The target was a GIY-YIG endonuclease homologous superfamily domain-containing protein from Catovirus.

Target sequence: MENIIENQWSCYILKSLNPLYQNRTYVGSTNSVKRRIRQHNGNLTGGARATSIMRPNEFMCVLTGFPNKISALRCEWLLKHPNGTRKGNEKYSGIIGKINGVNYLLTQSEKWKLRSENCNIKIWIKEDLVGYLDINTFGNNIEVFLC

Starting minibinder sequence: NEIKLPVLVDIRGKKYPGIVTLGEGSEISQEALNVIIKIVKKHNINLPPDEFLTVLKEARAQVERQLQ

In silico complex, binder last:
């Protein structure tokens, strides 16, 4: 995540590195990925209860290139609620499930298309997860980076 | 300033030529990924996740061998 520019709004997905929480994830947004990961891991105040119990946390995927804060917050909400499907749907739960959620958001979500069409989104993703992205379905406005 | 290194991306026995471009600040894995993305989009190839990772690691290894 060293190449992500500070002071831009990002929507991010954390995964737990704690063996007791192997498939737990957390979705959030921030304008400083460097500060936010320190907060989540307890090096700074201001973390979240959900991530404190699954420490240490690591960014698995970060979306950047939002034109404003509201767009990043909408992305966060939509990753937490993929088209209102919340009934124990393994398709969108856990590490792989959250990548499925990113694929759905960027290729099929009508709510995202309505609010963010032509946003130039950059996806920063772990090397072992990049193959789960539906790259062939992404438009030319989507770039993929390893982190 | 830039170095252009040819790679052959092997997908299911078929070899696809590509060029990895390295300049100041380049990361080999990222430039290998950029080549693979171009190939899979151009040829409408769908790779399973494990196969994608294998192809990416081999492309990176080809570049590294050329730099040794």
């Amino acid at each position: 995540m060293e190449n992500i520019i500070e002071n831009q709004w990002s929507c991010y997905i954390l995964k737990s590195l704690n063996p007791l929480y192997q498939n737990r994830t957390y979705v959030g947004s921030t304008n400083s990925v460097k500060r936010r990961i320190r907060q989540h891991n307890g090096n700074l105040t201001g973390g979240a209860r959900a991530t404190s119990i699954m420490r240490p946390n690591e960014f698995m995927c970060v979306l950047t290139g939002f034109p404003n804060k509201i767009s990043a917050l909408r992305c966060e909400w939509l990753l937490k609620h993929p088209n209102g499907t919340r009934k124990g749907n393994e398709k969108y739960s856990g590490i792989i499930g959250k990548i499925n959620g990113v694929n759905y958001l960027l290729t099929q979500s009508e709510k995202w298309k309505l609010r963010s069409e032509n946003c130039n989104i950059k996806i920063w993703i772990k090397e072992d997860l990049v193959g789960y992205l539906d790259i062939n379905t992404f438009g030319n406005n989507i770039e993929v980076f390893l982190c | 300033n830039e170095i252009k290194l040819p790679v052959l991306v092997d997908i299911r026995g078929k070899k696809y030529p590509g060029i990895v471009t390295l300049g100041e600040g380049s990361e080999i894995s990222q430039e290998a990924l950029n080549v693979i993305i171009k190939i899979v989009k151009k040829h409408n190839i769908n790779l399973p996740p494990d196969e994608f990772l294998t192809v990416l690691k081999e492309a990176r290894a080809q570049v590294e061998r050329q730099l040794q």

Every structure and binding outcome described here was predicted by computation rather than measured.

## Design 1: positions 40 and 57

After V40I and K57R, the binder was predicted to bind more tightly, and this design became the incumbent. In its first helix, Val40 had only grazed the target's Ile135 and Asn136, whereas the larger isoleucine settled against Ile135. In its second helix, Lys57 had made no lasting contact, whereas arginine formed a salt bridge with the target's Glu127. Either substitution could have supplied the gain.

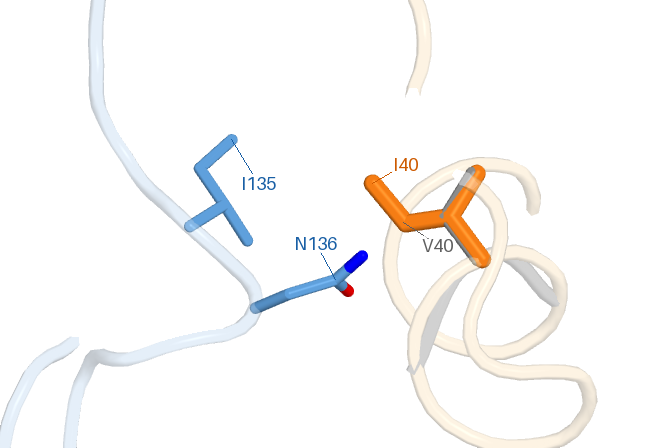
V40I beside the target's Ile135 and Asn136, with the old side chain gray, the new one orange and target residues blue. These views use one predicted model apiece and draw its polar contacts as dashes; the text follows the consensus of the predictions, so the two can differ.

## Design 2: positions 37 and 52

Following I37A and F52M, the modelled complex showed severely impaired binding. The binder's Ile37 had rested against the target's Ile135 and Val144, but alanine scarcely reached Ile135. Phe52, in the second helix, had covered the target's Val130, Gly131 and Ile135, while methionine kept only Gly131. Small gains and losses occurred elsewhere, but thinner coverage of this hydrophobic patch was the likeliest cause.

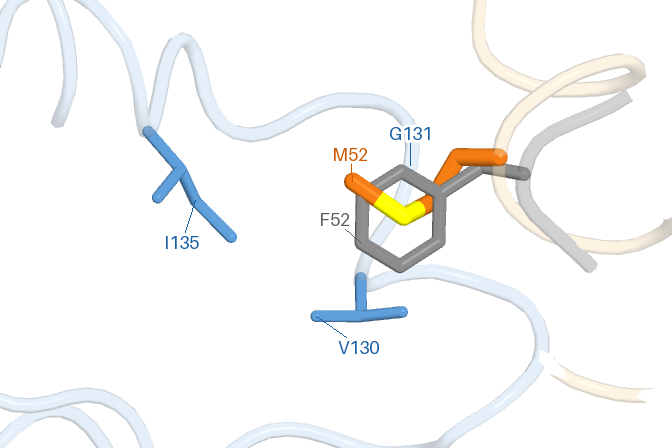
F52M near the target's Val130, Gly131 and Ile135.

## Design 3: positions 40 and 52

The I40E, F52W variant was set against the incumbent, and its predicted binding was far inferior. It could not be placed reliably on the target, so its contacts were unknown. Both original side chains had touched the target's Ile135. A charged glutamate is costly to bury there, and tryptophan may have been too bulky to replace phenylalanine.

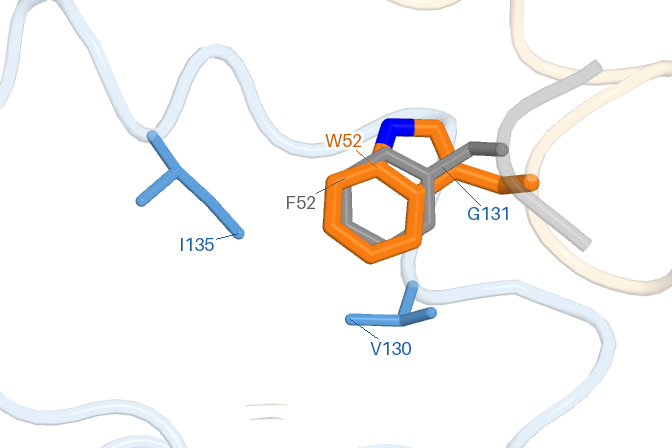
F52W with the target's Val130, Gly131 and Ile135.

## Design 4: positions 45 and 56

After I45V and L56E, the binder was expected to bind much more loosely. Loop residue 45 kept its hydrogen bond to the target's Asn136, which used the binder's backbone. Leu56 had lain against the target's Glu127, and glutamate in its place brought negative charges together, suggesting repulsion. The binder's Ile40 also lost its hold on the target's Ile135.

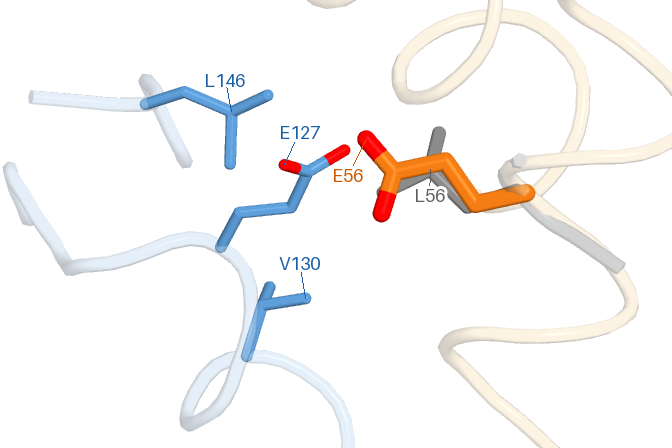
L56E near the target's Glu127, Val130 and Leu146.

## Design 5: positions 37 and 40

Following I37F and I40E, binding was predicted to be greatly impaired, and no dependable arrangement of the complex emerged. These isoleucines, a turn apart in the binder's first helix, had both pressed against the target's Ile135. Crowding by the aromatic ring, burial of the charge, or both could have disrupted that fit.

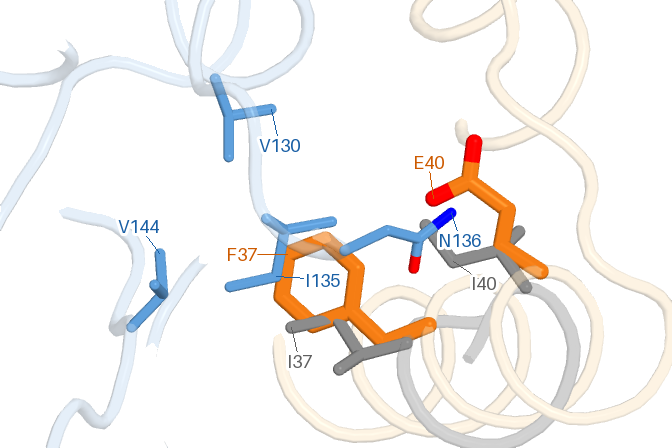
I37F and I40E with the target's Val130, Ile135, Asn136 and Val144.

## Design 6: positions 8, 27 and 59

Compared with the incumbent, the L8D, E27S, A59L variant had superior predicted binding and replaced it. The substitutions lay in the binder's first strand, a loop and its second helix, respectively. None made lasting contact with the target before or after, so contacts did not explain the gain. An effect on the binder's own fold was possible.

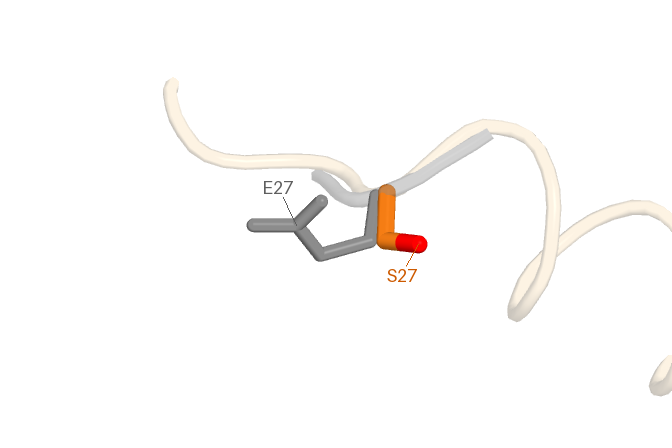
E27S, with no target residue near enough to be drawn.

## Design 7: positions 29, 34 and 49

After S29W, N34W and P49L, the binder was predicted to bind far more weakly, with no trustworthy placement on the target. Its Ser29 had skimmed the target's Glu127 and Leu146, and its Asn34 had skimmed Val144. Pro49, at the start of the second helix, had nestled against the target's Gly131 and Tyr132. Each replacement added bulk, perhaps more than the interface could hold.

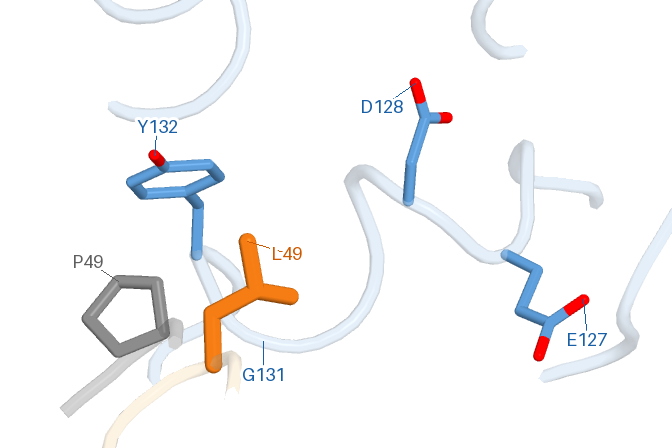
P49L near the target's Glu127, Asp128, Gly131 and Tyr132.

## Design 8: positions 40, 49 and 57

Following I40L, P49I and R57K, computed binding was heavily impaired. Leucine at binder position 40 lost the target's Ile135 and only brushed Asn136, suggesting that shape mattered as well as hydrophobicity. Ile49 retained proline's contacts with the target's Gly131 and Tyr132. Lys57 dropped the salt bridge to the target's Glu127, and the binder's Leu53 also lost touch with that residue.

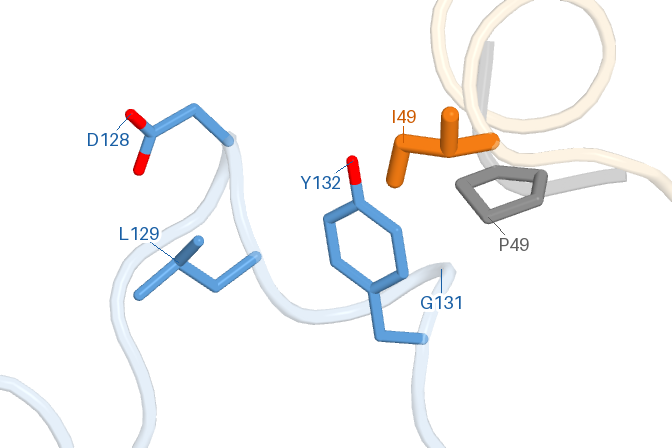
P49I beside the target's Asp128, Leu129, Gly131 and Tyr132.

## Design 9: positions 46 and 47

The N46S, L47T variant was practically indistinguishable from the incumbent in predicted binding and was not kept. In the loop between the binder's helices, Asn46 had hydrogen-bonded to the target's Asn136, which the shorter serine hardly reached. Thr47 lost leucine's faint contact with the target's Gly131. These side-chain contacts apparently contributed little.

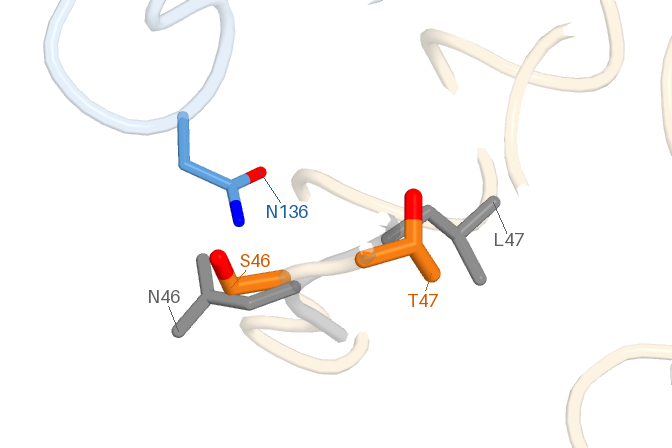
N46S and L47T near the target's Asn136.

## Design 10: positions 40, 41 and 52

After I40H, K41S and F52L, the binder was expected to bind far less tightly. All the replaced residues had touched the target's Ile135, and Lys41 had also hydrogen-bonded to the backbone of its Phe138. His40 and Ser41 merely grazed the target's Asn136, and Leu52 retained only Gly131. The binder's Leu33 also slipped off the target's Val144. Uncovering Ile135 probably accounted for much of the loss.

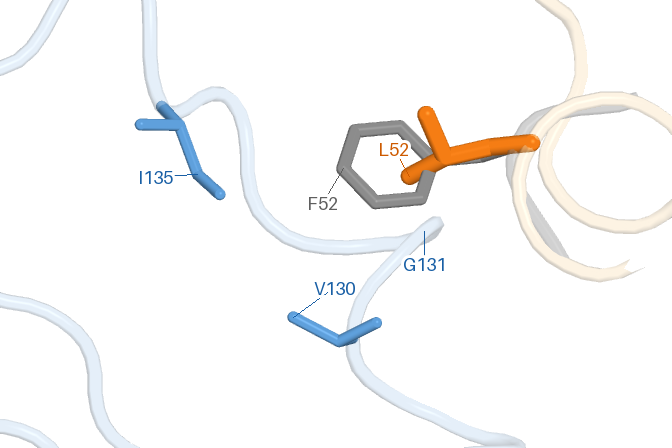
F52L near the target's Val130, Gly131 and Ile135.

## Design 11: positions 33 and 52

Following L33P and F52M, predicted binding was drastically impaired, and the binder's position became uncertain. Its Leu33 had sat among the target's Val130, Val144 and Leu146. Proline lacks the backbone amide hydrogen needed within a helix, so it may have distorted the first helix while removing that contact. The Phe52 ring was lost too, so neither substitution could be blamed alone.

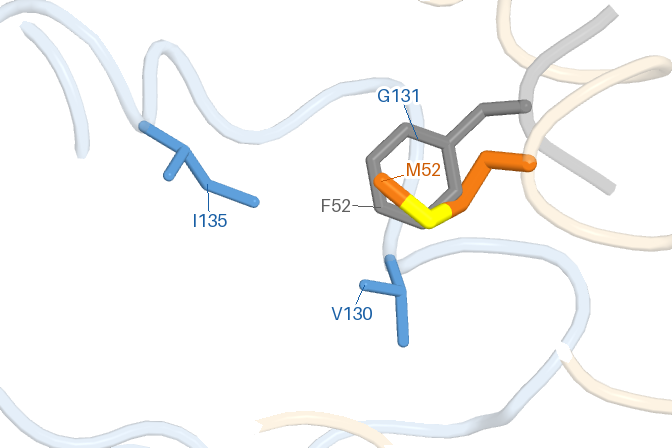
F52M with the target's Val130, Gly131 and Ile135.

## Design 12: positions 41, 49 and 56

Against the incumbent, the K41W, P49Y, L56R variant was computed to be far inferior and found no convincing binding position. The original residues had contacted the target's Ile135 and Phe138, its Gly131 and Tyr132, and its Glu127, respectively. Arginine might have complemented Glu127, but any benefit could have been overwhelmed by the large new aromatic side chains.

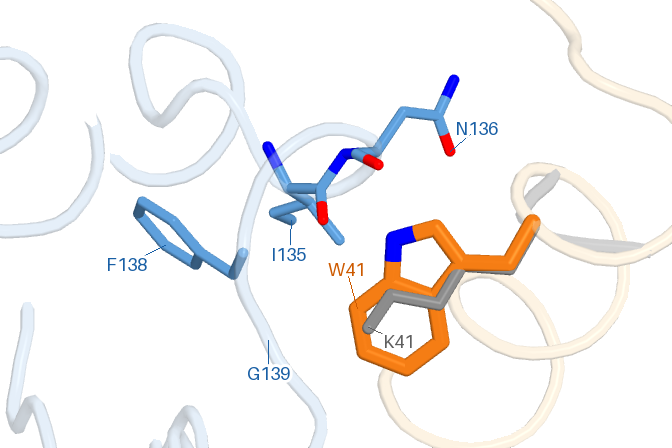
K41W, laid onto the earlier design's pose, near the target's Ile135, Asn136, Phe138 and Gly139.

## Design 13: positions 30 and 40

After Q30M and I40Q, the binder was predicted to bind much more loosely. Gln30, in its first helix, had hydrogen-bonded to the backbone of the target's strand at Val144 and Leu146. Methionine still lay against the target's Phe145 but had no amide to make those bonds. The binder's Gln40, Lys41 and Phe52 all lost the target's Ile135, and Lys41 also lost its bond to Phe138. Both polar and hydrophobic anchoring seemed to suffer.

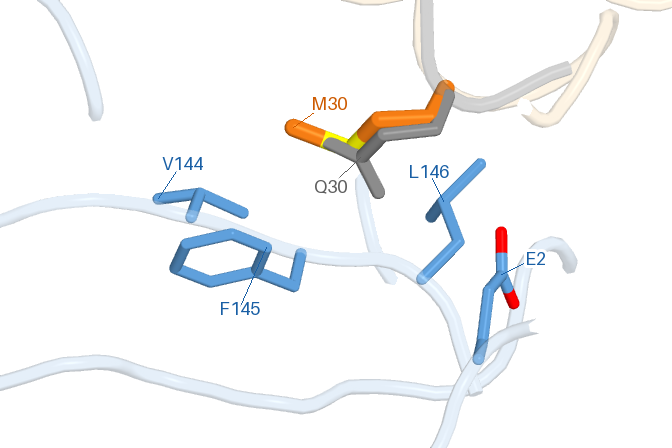
Q30M near the target's Val144, Phe145 and Leu146.

## Design 14: positions 24 and 48

Following E24P and P48T, the modelled complex showed improved binding, and this design became the incumbent. Both positions lay in binder loops, with no persistent target contact before or after, so the contacts offered no explanation. Proline can stiffen a loop, and threonine can cap the start of a helix, but neither effect was demonstrated here.

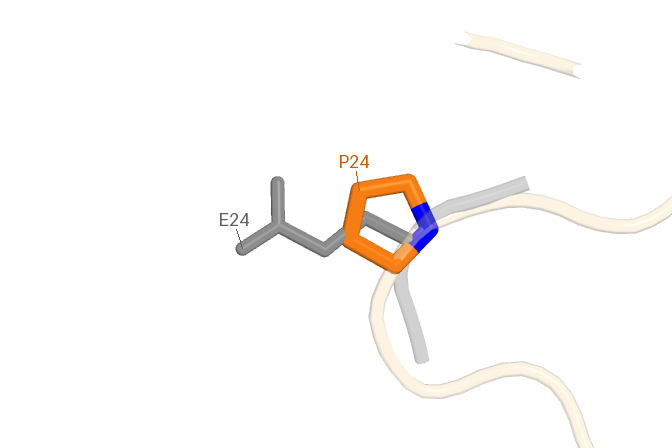
E24P, with no target residue close enough to be shown.

## Design 15: positions 49 and 60

Set against the incumbent, the P49F, R60Y variant had far inferior predicted binding. The binder's Phe49 kept the target's Gly131 and Tyr132 and also reached Asp128. However, Tyr60 lost arginine's salt bridge to the target's Glu127, and the binder's Leu53 came away from Glu127 and Asp128. The larger ring may have displaced the second helix just as a charge pair holding it was removed.

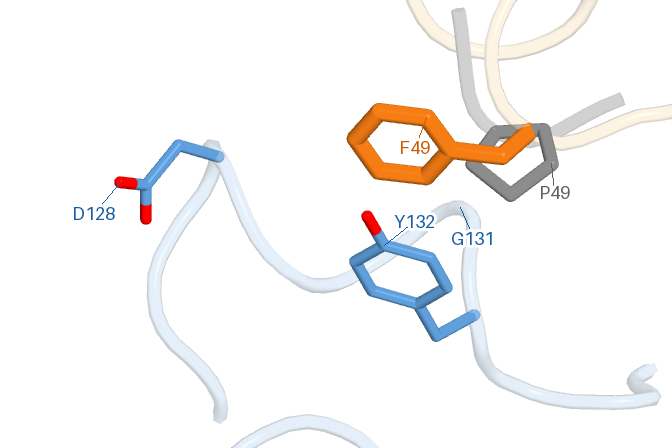
P49F beside the target's Asp128, Gly131 and Tyr132.

## Design 16: positions 33, 40 and 41

After L33Q, I40L and K41R, the binder was expected to bind far more weakly, and its placement was unreliable. Glutamine put a polar group where leucine had met the target's hydrophobic Val130, Val144 and Leu146, a plausible cause. The other substitutions looked conservative, but both altered side chains that had leaned on the target's Ile135.

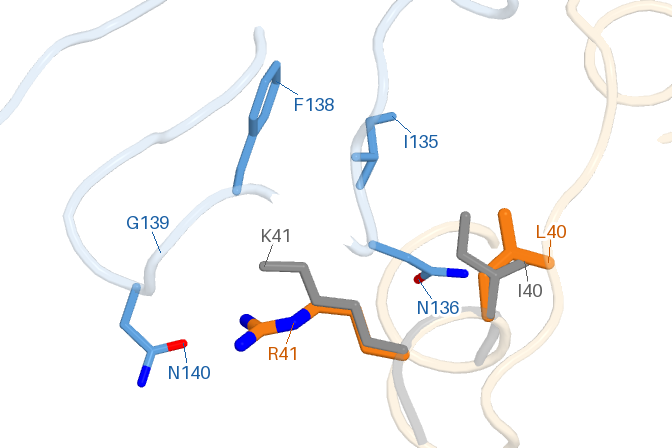
K41R and I40L, laid onto the earlier design's pose, near the target's Ile135, Asn136, Phe138, Gly139 and Asn140.

## Design 17: positions 56 and 57

Following L56M and R57M, computed binding was essentially unchanged, and the incumbent stayed. The binder's Met56 lay against the target's Glu127 as leucine had. Met57 gave up the salt bridge to Glu127, and the binder's Leu53 lost contact with it too. That bridge therefore seemed dispensable, perhaps because the binder still carried Arg60.

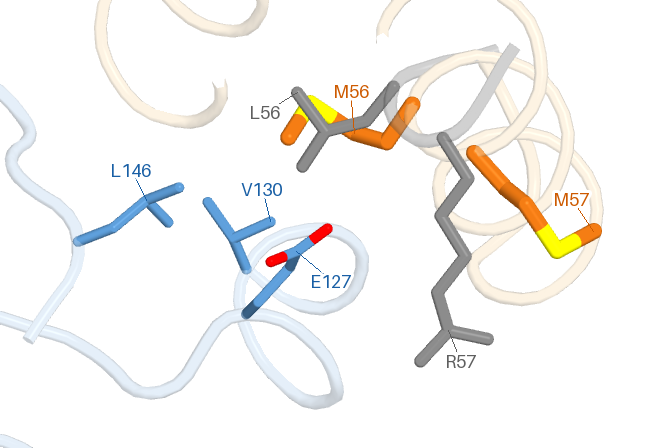
L56M and R57M near the target's Glu127, Val130 and Leu146.

## Design 18: positions 1 and 57

The N1Q, R57K variant could scarcely be told from the incumbent in predicted binding and was not adopted. The binder's first residue stayed clear of the target, and Lys57 only brushed the target's Glu127 in place of arginine's salt bridge. This near-isolated test suggested that V40I had driven the gain in design 1, and that R57K had contributed little to the loss in design 8.

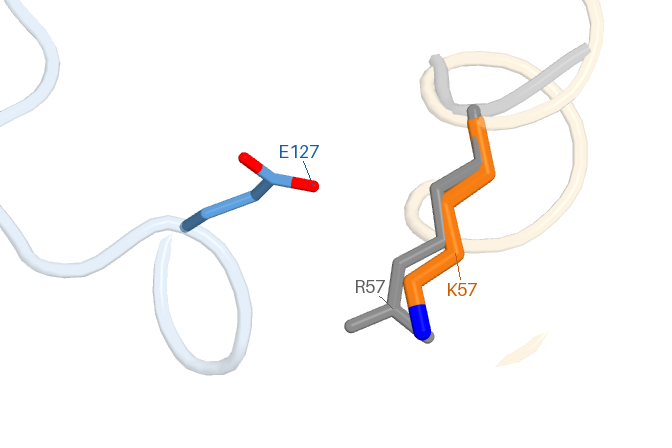
R57K beside the target's Glu127.

## Design 19: positions 53 and 56

After L53I and L56V, the binder was predicted to bind more loosely. Its Leu53 had rested on the target's Glu127 and Asp128, and its Leu56 on Glu127. The replacements made only glancing contact, and the binder's Arg57 lost its salt bridge. Isoleucine and valine branch close to the backbone and favor helices less than leucine, so poorer reach or a less stable helix may have been responsible.

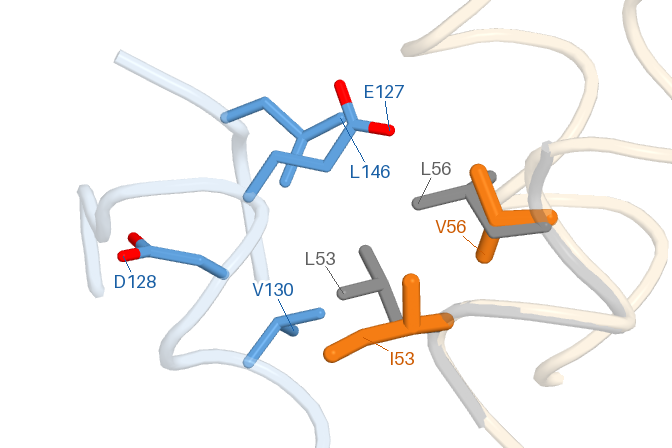
L53I and L56V near the target's Glu127, Asp128, Val130 and Leu146.

## The resulting binder

Design 14 was the best overall, carrying L8D, E24P, E27S, V40I, P48T, K57R and A59L. Its interface was modelled with confidence, and its predicted binding far exceeded that of the starting binder.

Final sequence: NEIKLPVDVDIRGKKYPGIVTLGPGSSISQEALNVIIKIIKKHNINLTPDEFLTVLRELRAQVERQLQ

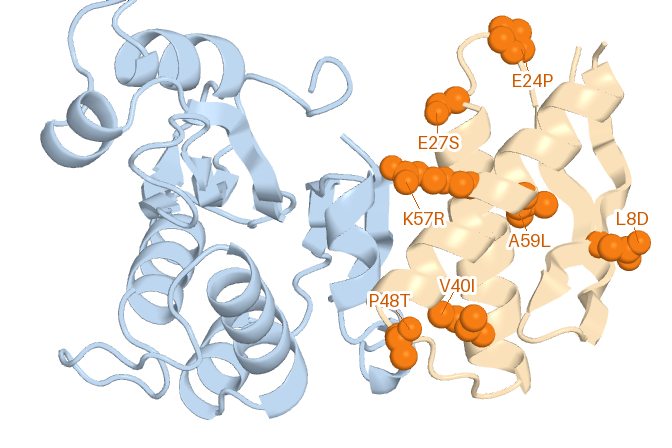
The whole final complex, with the target pale blue, the binder pale orange and side chains that differ from the start as orange spheres.

## What the target wanted

The predictions favored close hydrophobic coverage of the target's Val130, Gly131, Ile135, Val144 and Leu146, supplied by the binder's Leu33, Ile37, Ile40 and Phe52, with Lys41 alongside. Beside this core, they favored an amide at binder position 30 to hydrogen-bond to the target's strand, and a compact proline at 49 against the target's Gly131 and Tyr132. Most of these preferences were inferred from combined substitutions.

Near the target's acidic Glu127 and Asp128, the predictions favored leucine at binder position 53, leucine or methionine at 56, and arginine at 60. Binder positions 46, 47 and 57 appeared more forgiving, and some gains came from positions outside the interface.

The predictions disfavored polar, smaller or reshaped side chains in the hydrophobic core, proline within the first helix, added bulk at position 49, the shift to isoleucine and valine at 53 and 56, and a negative charge facing the target's Glu127.